# Side-chain swaps in a minibinder against a Roadblock/LC7 domain protein

The target, a Roadblock/LC7 domain protein: MPGIDECLLEAMTLPGARGAALVDWTSGLALGTAGESPVGDHETSAAEAAELARAAAEYESFGPAPGPPGPAPGAHGAPAAHGAPAAHGAPGPRGGGGAPGGAADRPDDEEGAAPVEDLIVTTRTGYHVLRFVTTNFDSSLFLHLWLDRATGNLALARLRLRDLAERLVL

The starting 72-residue minibinder: SYERTLMLMKEGKAIAKQYMKEYDLKAMSRKELRQFIIDKAKQHYPNPGQPEEYQLFLIVVSSELFRYAFGQ

Predicted complex (target, then binder):
């Protein structure tokens, strides 16, 4: 089962991979690193990436959809969501692909499942892919991959990081 | 192993509680607290042959100390 360093080395095998890190967005600590930092210092780039990840995790616009309406508003008759279809467990967005047949891989701990799955920053020279990691304990972890734009394959990197985040063992 | 991981997590939480008593962590900036944790992790696990223990120390201790110092 892959640990942190093993997962980062696997990420570094992607075409165009320049650097990779596992970061805790609460503390800004780099828990493991491989390759280069975009600014020459992994501690600095981890702290910067953590600010982005924390913002994404906290933005109301990116958060879970509001639950069913609470107590009805007063006599003004605001429409309530009656008869909402029964939601299956965790009905994640399914683009019509063949889902594995299980619910989304989400822990029971609300703090361990950020609503954002990944964050991608495209610069003129590179891609930065931040993949949120779910664990079975209270954590705020993400994988950061830096790809050269000319030689990197963003779609492949997104798939690899999803797989690594799901397989990471702490 | 699974048992070793649980033991290391329990030890990390105990060490974090000791740091809360021993140091004025709430007077530190986030950057200062990060550096404090890095320095303590290197003190505790100076042997480069045990990276998993070092990484678990960082995870557990940072979670405890940041929750304590910056509130959640």
């Amino acid at each position: 089962m892959p640990g942190i360093d093993e997962c980062l080395l696997e990420a570094m095998t992607l075409p165009g991979a320049r650097g990779a890190a596992l970061v805790d967005w609460t503390s800004g600590l780099a828990l493991g690193t491989a390759g280069e930092s975009p600014v020459g210092d992994h501690e600095t780039s981890a702290a910067e990436a953590a600010e982005l990840a924390r913002a994404a995790a906290e933005y109301e616009s990116f958060g879970p959809a509001p639950g069913p309406p609470g107590p009805a508003p007063g006599a003004h008759g605001a429409p309530a969501a009656h008869g909402a279809p029964a939601a299956h467990g965790a009905p994640g967005p399914r683009g019509g692909g063949g889902a594995p047949g299980g619910a989304a891989d989400r822990p029971d701990d609300e703090e361990g499942a950020a609503p954002v799955e990944d964050l991608i920053v495209t610069t003129r020279t590179g891609y930065h892919v931040l993949r949120f990691v779910t664990t079975n304990f209270d954590s705020s972890l993400f994988l950061h991959l830096w790809l050269d734009r000319a030689t990197g394959n963003l779609a492949l990197a997104r798939l690899r990081l999803r797989d690594l985040a799901e397989r990471l063992v702490l | 192993s699974y048992e070793r991981t649980l033991m290391l997590m329990k030890e990390g939480k105990a060490i974090a509680k000791q740091y809360m008593k021993e140091y004025d962590l709430k007077a530190m900036s986030r950057k200062e607290l990060r550096q404090f944790i890095i320095d303590k992790a290197k003190q505790h696990y100076p042997n480069p042959g045990q990276p998993e223990e070092y990484q678990l120390f960082l995870i557990v201790v940072s979670s405890e100390l940041f929750r304590y110092a910056f509130g959640q």

The target site combines hydrophobic strand residues (Leu29, Leu31, Leu141) with a polar patch (Asp24, Thr26, Ser27) and a loop bearing Phe137 and Asp138. The starting binder meets it mainly through helices 2 and 3. All structures and binding outcomes here come from computer models, not measurements.

## Trial 1

Binder Pro51 grazes target Asp5, and binder Ser63 grazes target Asp138. What does Pro51→Ile/Ser63→Lys, in helix 3, do?

Result: Predicted affinity rises sharply, and this becomes the running best. Lys63 forms a salt bridge with target Asp138, while Ile51 remains peripheral. The charge pair is the likelier cause, although neither swap is tested alone.

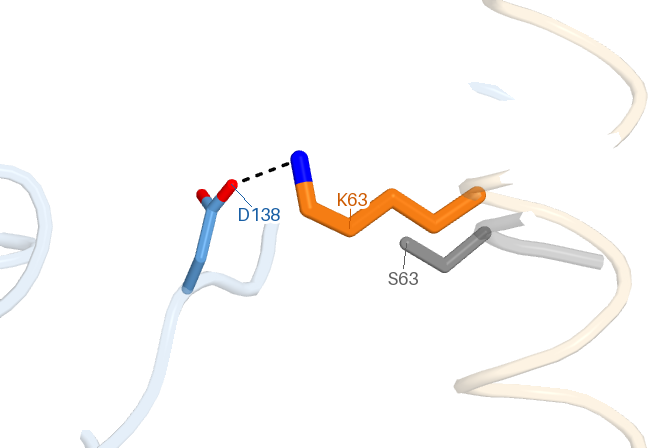
Ser63→Lys beside target Asp138, with the old side chain gray, the new one orange and target residues blue. Dashes in these pictures mark polar contacts in a single prediction; only those that persist from model to model count as bonds in the text.

## Trial 2

In binder helix 2, Ile38 rests against target Leu29. Does Ile38→Val matter?

Result: The swap is predicted to be harmless but is not kept. The shorter valine only brushes Leu29, suggesting that this contact has some slack.

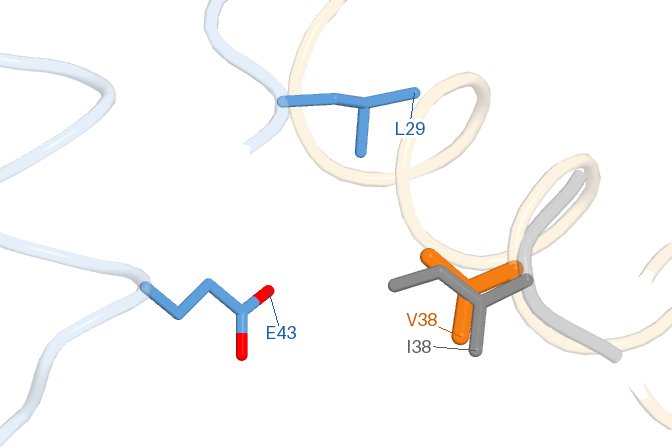
Ile38→Val with target Leu29 and Glu43.

## Trial 3

Binder Arg34, in helix 2, hydrogen-bonds to the target's Ser27 backbone and lies along its Gly28 and Leu29. Binder Ile51 skims target Asp5. How does Arg34→Asn/Ile51→Trp fare?

Result: The calculation strongly disfavors the pair, which is dropped. No reliable binding arrangement emerges. Asparagine may be too short to replace arginine, but the bulky tryptophan could also be responsible.

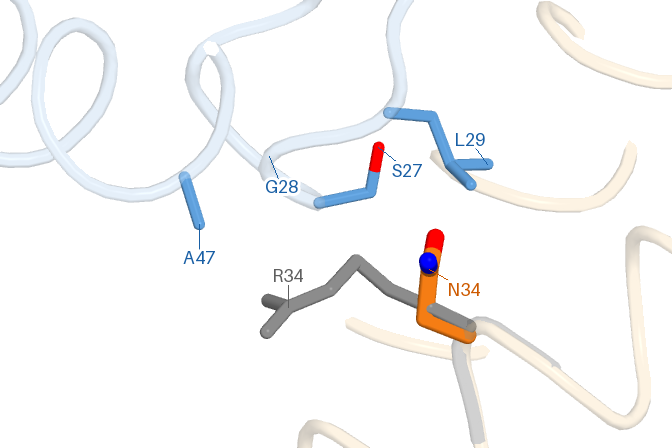
Arg34→Asn, overlaid on the earlier design's pose, with target Ser27, Gly28 and Leu29.

## Trial 4

Binder Arg30, in helix 2, sits near the like-charged target Arg54, and binder Phe66, in helix 3, covers target Thr26 and Ser27. What follows from Arg30→Trp/Phe66→Leu?

Result: The variant is predicted to bind far worse, so the running best stands. The binder cannot be placed with confidence. Any relief of charge repulsion seems outweighed by adding tryptophan, losing phenylalanine, or both.

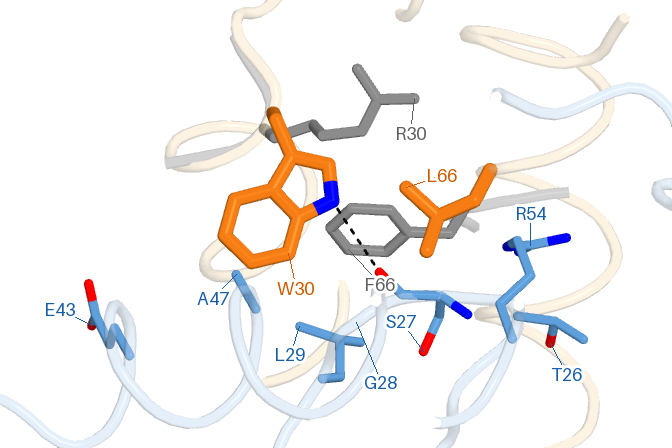
Arg30→Trp/Phe66→Leu near target Thr26, Ser27 and Arg54.

## Trial 5

Met9, in binder helix 1, leans on target Phe137. What is the effect of Met9→Ile?

Result: Predicted affinity holds about level, and methionine stays. Isoleucine also reaches Phe137, so either hydrophobic shape appears adequate.

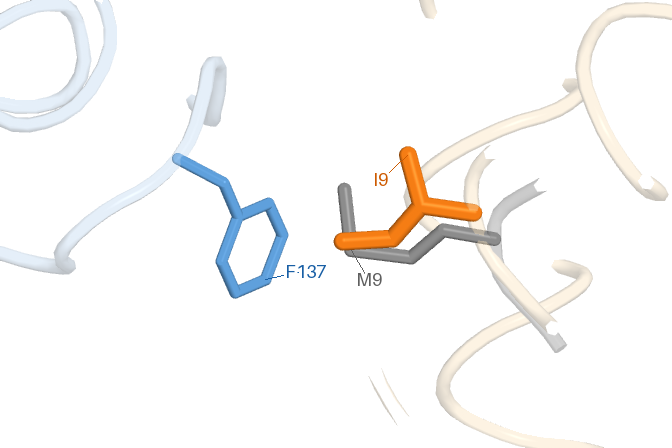
Met9→Ile beside target Phe137.

## Trial 6

Gln55, in binder helix 3, contacts target Ile4 and hydrogen-bonds to the backbone of target Leu31. How does Gln55→Trp compare?

Result: This swap is predicted to be very harmful and is discarded. Tryptophan touches Ile4 and Leu31 but loses the hydrogen bond. Binder Leu58 also leaves target Leu31, and binder Ser62 loses its hydrogen bond to target Asp24. The large ring probably disturbs the seating of the helix.

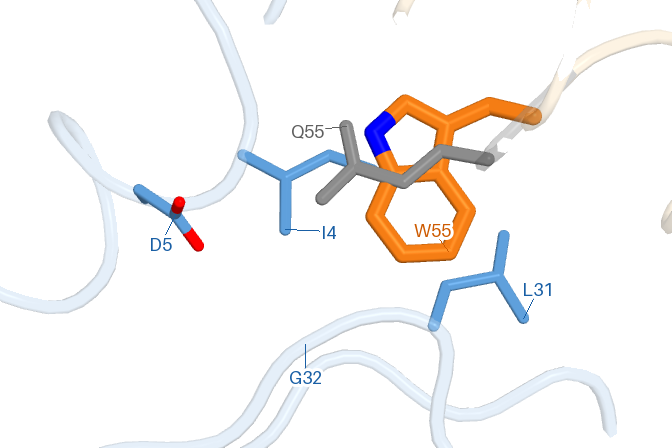
Gln55→Trp among target Ile4, Asp5, Leu31 and Gly32.

## Trial 7

Binder Phe66 lies over the polar target residues Thr26 and Ser27. What happens with Phe66→Asn?

Result: Predicted affinity falls, and phenylalanine is retained. Asparagine touches the same residues, so the contacts alone do not explain the drop. A broad ring may bury more surface, and asparagine is generally a poorer helix former.

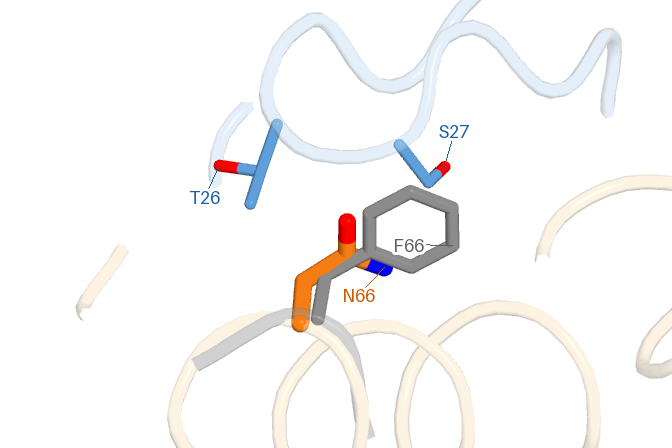
Phe66→Asn with target Thr26 and Ser27.

## Trial 8

Leu58, in binder helix 3, meets target Leu31, while the binder's terminal Gln72 meets target Arg54. Where does Leu58→Ile/Gln72→Asn lead?

Result: The pair is disfavored by the calculation and set aside. Ile58 contacts target Leu29 and Leu31, Asn72 only skims target Thr26, Arg54 and Glu58, and binder Ser62 gains a hydrogen bond to target Ser27. Isoleucine's branching or the looser terminus may cost more than the new contacts supply.

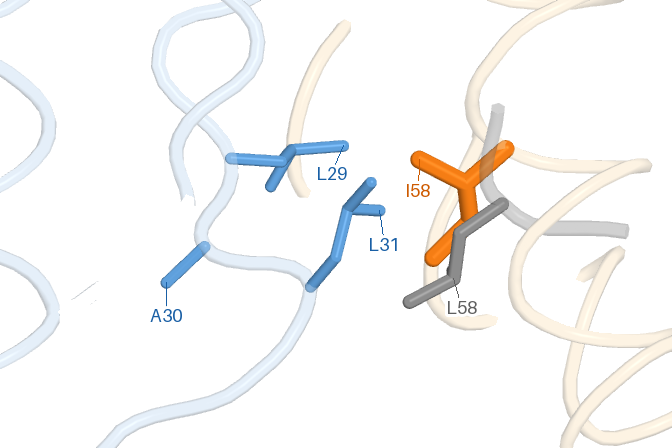
Leu58→Ile with target Leu29, Ala30 and Leu31.

## Trial 9

Binder Ile38 and Leu58 sit against target Leu29 and Leu31, respectively. What comes of Ile38→Val/Leu58→Phe?

Result: Predicted affinity falls steeply, and neither swap is kept. Modelling yields no dependable complex. Because Val38 alone is tolerated, suspicion rests on Phe58, whose ring may be too large to fit against the target strand.

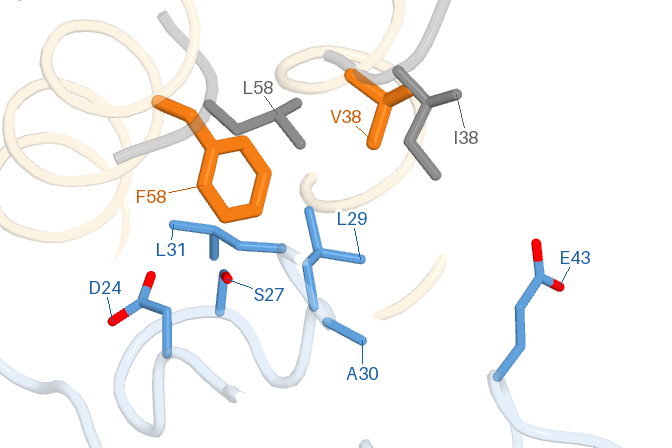
Ile38→Val/Leu58→Phe near target Leu29, Leu31 and Glu43.

## Trial 10

Ile59, in binder helix 3, nestles among target Leu31, Leu141 and Leu170. Does Ile59→Leu change anything?

Result: The variant is predicted to bind far better and becomes the running best. Leu59 keeps only the Leu31 contact. Elsewhere, binder Tyr2 reaches target Phe137, binder Ile38 reaches target Glu43, and target Asp24 trades its hydrogen bond with binder Ser62 for a salt bridge with binder Lys63. Removing the branch next to the backbone may let the whole binder settle more favorably.

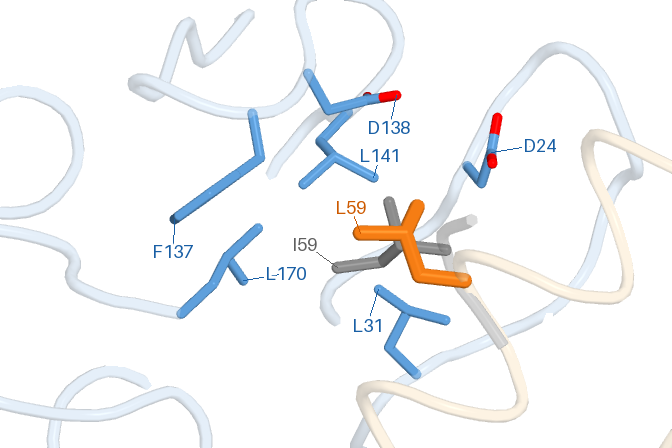
Ile59→Leu near target Leu31, Leu141 and Leu170.

## Trial 11

Tyr2, in binder helix 1, now touches target Phe137. What does Tyr2→Trp do?

Result: The calculation shows no real preference, so tyrosine stays. Tryptophan makes no lasting target contact, and binder Thr5 also parts from Phe137. These particular contacts probably contribute little.

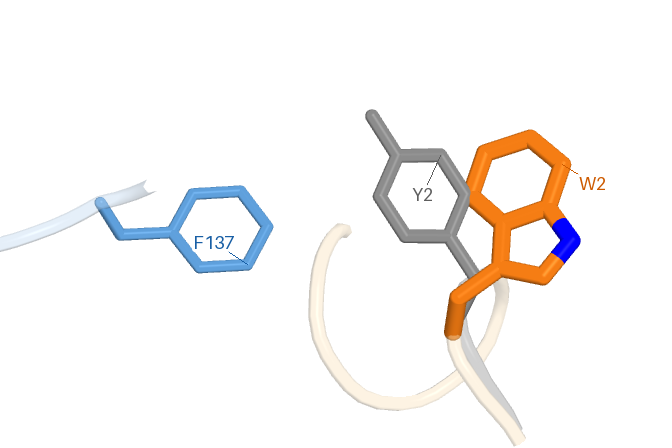
Tyr2→Trp with target Phe137.

## Trial 12

In binder helix 3, Glu52 has no consistent target partner, and Ser62 lightly touches target Asp24, Ser27 and Leu29. How does Glu52→His/Ser62→Gly fare?

Result: The pair is predicted to be helpful and joins the running best. His52 grazes target Leu170, Gly62 grazes target Ser27 and Leu29, and binder Lys63 and Phe66 settle against target Thr26. Glycine may allow a closer approach, or removing glutamate's charge may suit this acidic site. The trial cannot separate these effects.

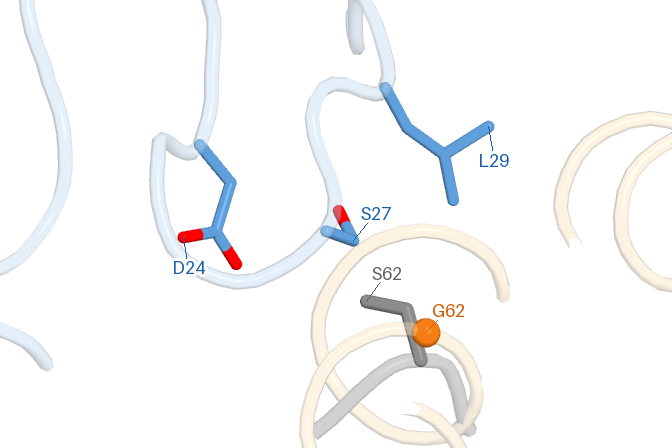
Ser62→Gly with target Asp24, Ser27 and Leu29.

## Trial 13

Binder Tyr2 contacts target Phe137, and binder Leu59 contacts target Leu31. What follows from Tyr2→Arg/Leu59→Met?

Result: Predicted affinity hardly moves, and the running best stands. Arg2 still meets Phe137, and Met59 reaches target Leu31, Asp138, Leu141 and Leu170, but binder Lys63 loses a hydrogen bond to target Thr26. Like leucine, methionine has no branch next to the backbone, which may be why it seems acceptable.

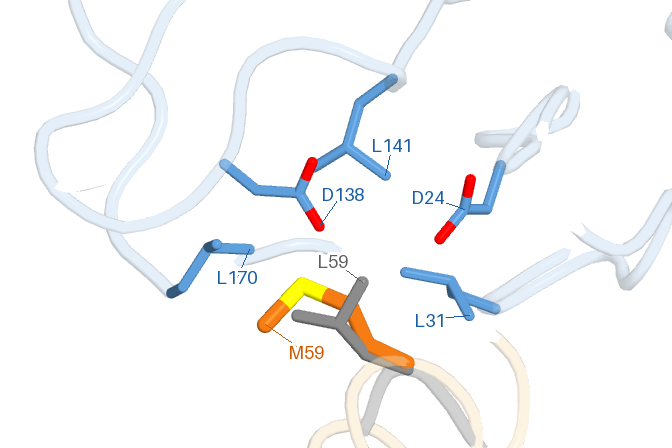
Leu59→Met among target Leu31, Asp138, Leu141 and Leu170.

## Trial 14

Thr5, in binder helix 1, adjoins target Phe137, while binder Phe66 spans target Thr26 and Ser27. How does Thr5→Phe/Phe66→Leu compare?

Result: This variant is predicted to bind worse and is dropped. Phe5 touches Phe137, but binder Leu6 and Met9 no longer do. Leu66 reaches only Ser27, and binder Lys63 stops resting against Thr26. Crowding at position 5 and reduced coverage at 66 are both plausible causes.

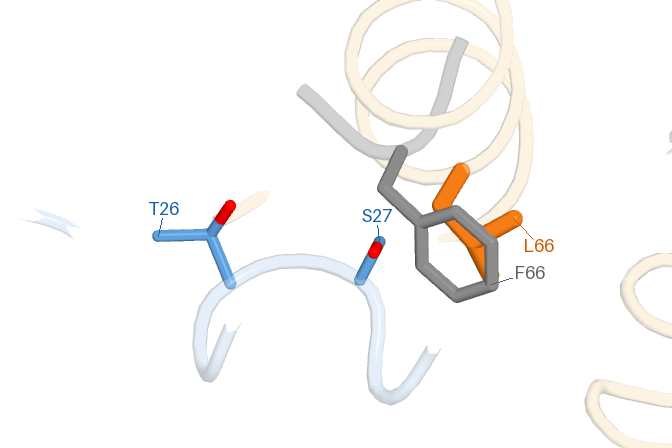
Phe66→Leu with target Thr26 and Ser27.

## Trial 15

With binder Thr5 against target Phe137, what is the effect of Thr5→Ser?

Result: The swap is predicted to be harmless, though it is not carried forward. Serine keeps the contact and adds a hydrogen bond to the backbone of target Leu170, which perhaps merely replaces a bond to water.

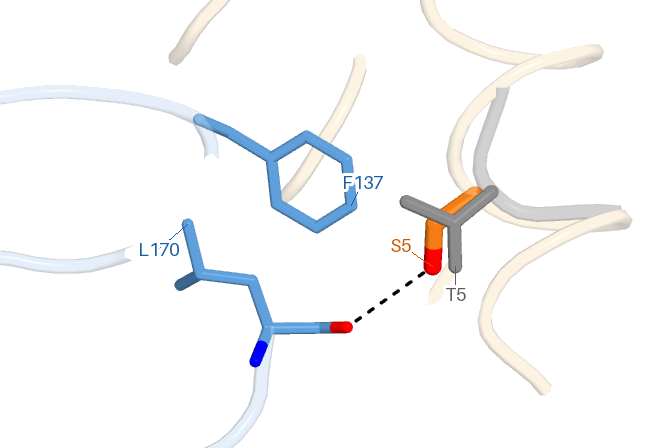
Thr5→Ser with target Phe137 and Leu170.

## Trial 16

Gln35, in binder helix 2, brushes target Glu43, and binder Gly62 brushes target Ser27 and Leu29. What happens with Gln35→Met/Gly62→Arg?

Result: The pair is heavily disfavored by the calculation and is not kept. Met35 finds no stable partner. Arg62 contacts target Leu29 and forms salt bridges with target Asp24 and Asp138, while binder Arg30, Leu58 and Leu59 gain contacts. However, binder Tyr2 and Leu6 leave target Phe137, and binder Ile37 leaves target Leu29. Accommodating arginine may shift the binder at a cost the salt bridges cannot repay, though Met35 could contribute.

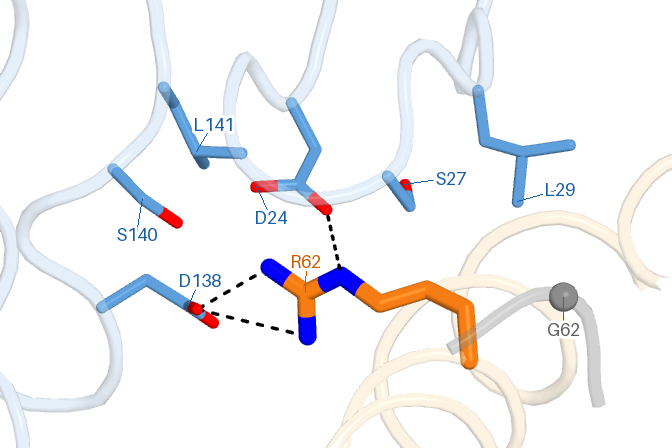
Gly62→Arg near target Asp24, Leu29 and Asp138.

## The overall best design

The design from trial 12 is the overall best: SYERTLMLMKEGKAIAKQYMKEYDLKAMSRKELRQFIIDKAKQHYPNPGQIHEYQLFLLVVGKELFRYAFGQ

It carries Pro51→Ile/Glu52→His/Ile59→Leu/Ser62→Gly/Ser63→Lys and is predicted to bind far better than the start, with a confidently modelled interface.

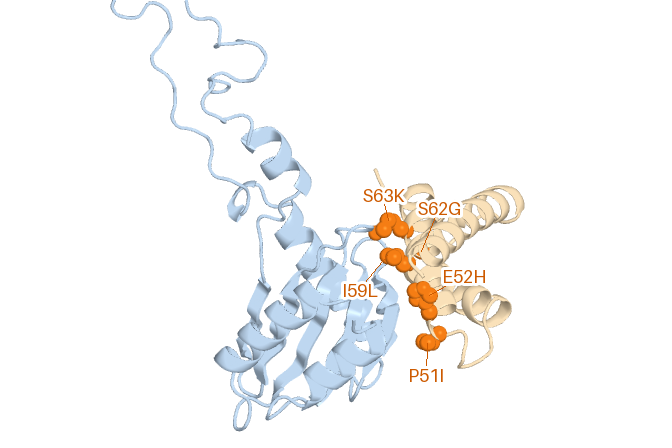
The final complex, with the target pale blue, the binder pale orange and side chains that differ from the start as orange spheres.

## What this target wants from a binder

The predictions favor hydrophobic cover of the target strand: binder Ile37 and Ile38 on target Leu29, and binder Leu58 and Leu59 on target Leu31. Position 59 prefers leucine to isoleucine. Binder helix 1 surrounds target Phe137 and tolerates several swaps at positions 2, 5 and 9.

Around this core, the favored design uses binder Lys63 to pair with target Asp24 and Asp138, binder Arg34 and Gln55 to hydrogen-bond to the target backbone, and the aromatic binder Phe66 to cover target Thr26 and Ser27.

The calculations argue against tryptophan at binder position 55 and asparagine at 66. Paired swaps also caution against bulk at 5, 58 and 62, and against smaller side chains at 34 and 66. Across these predictions, a side chain that lets its neighbors sit well appears to matter more than one that adds contacts of its own.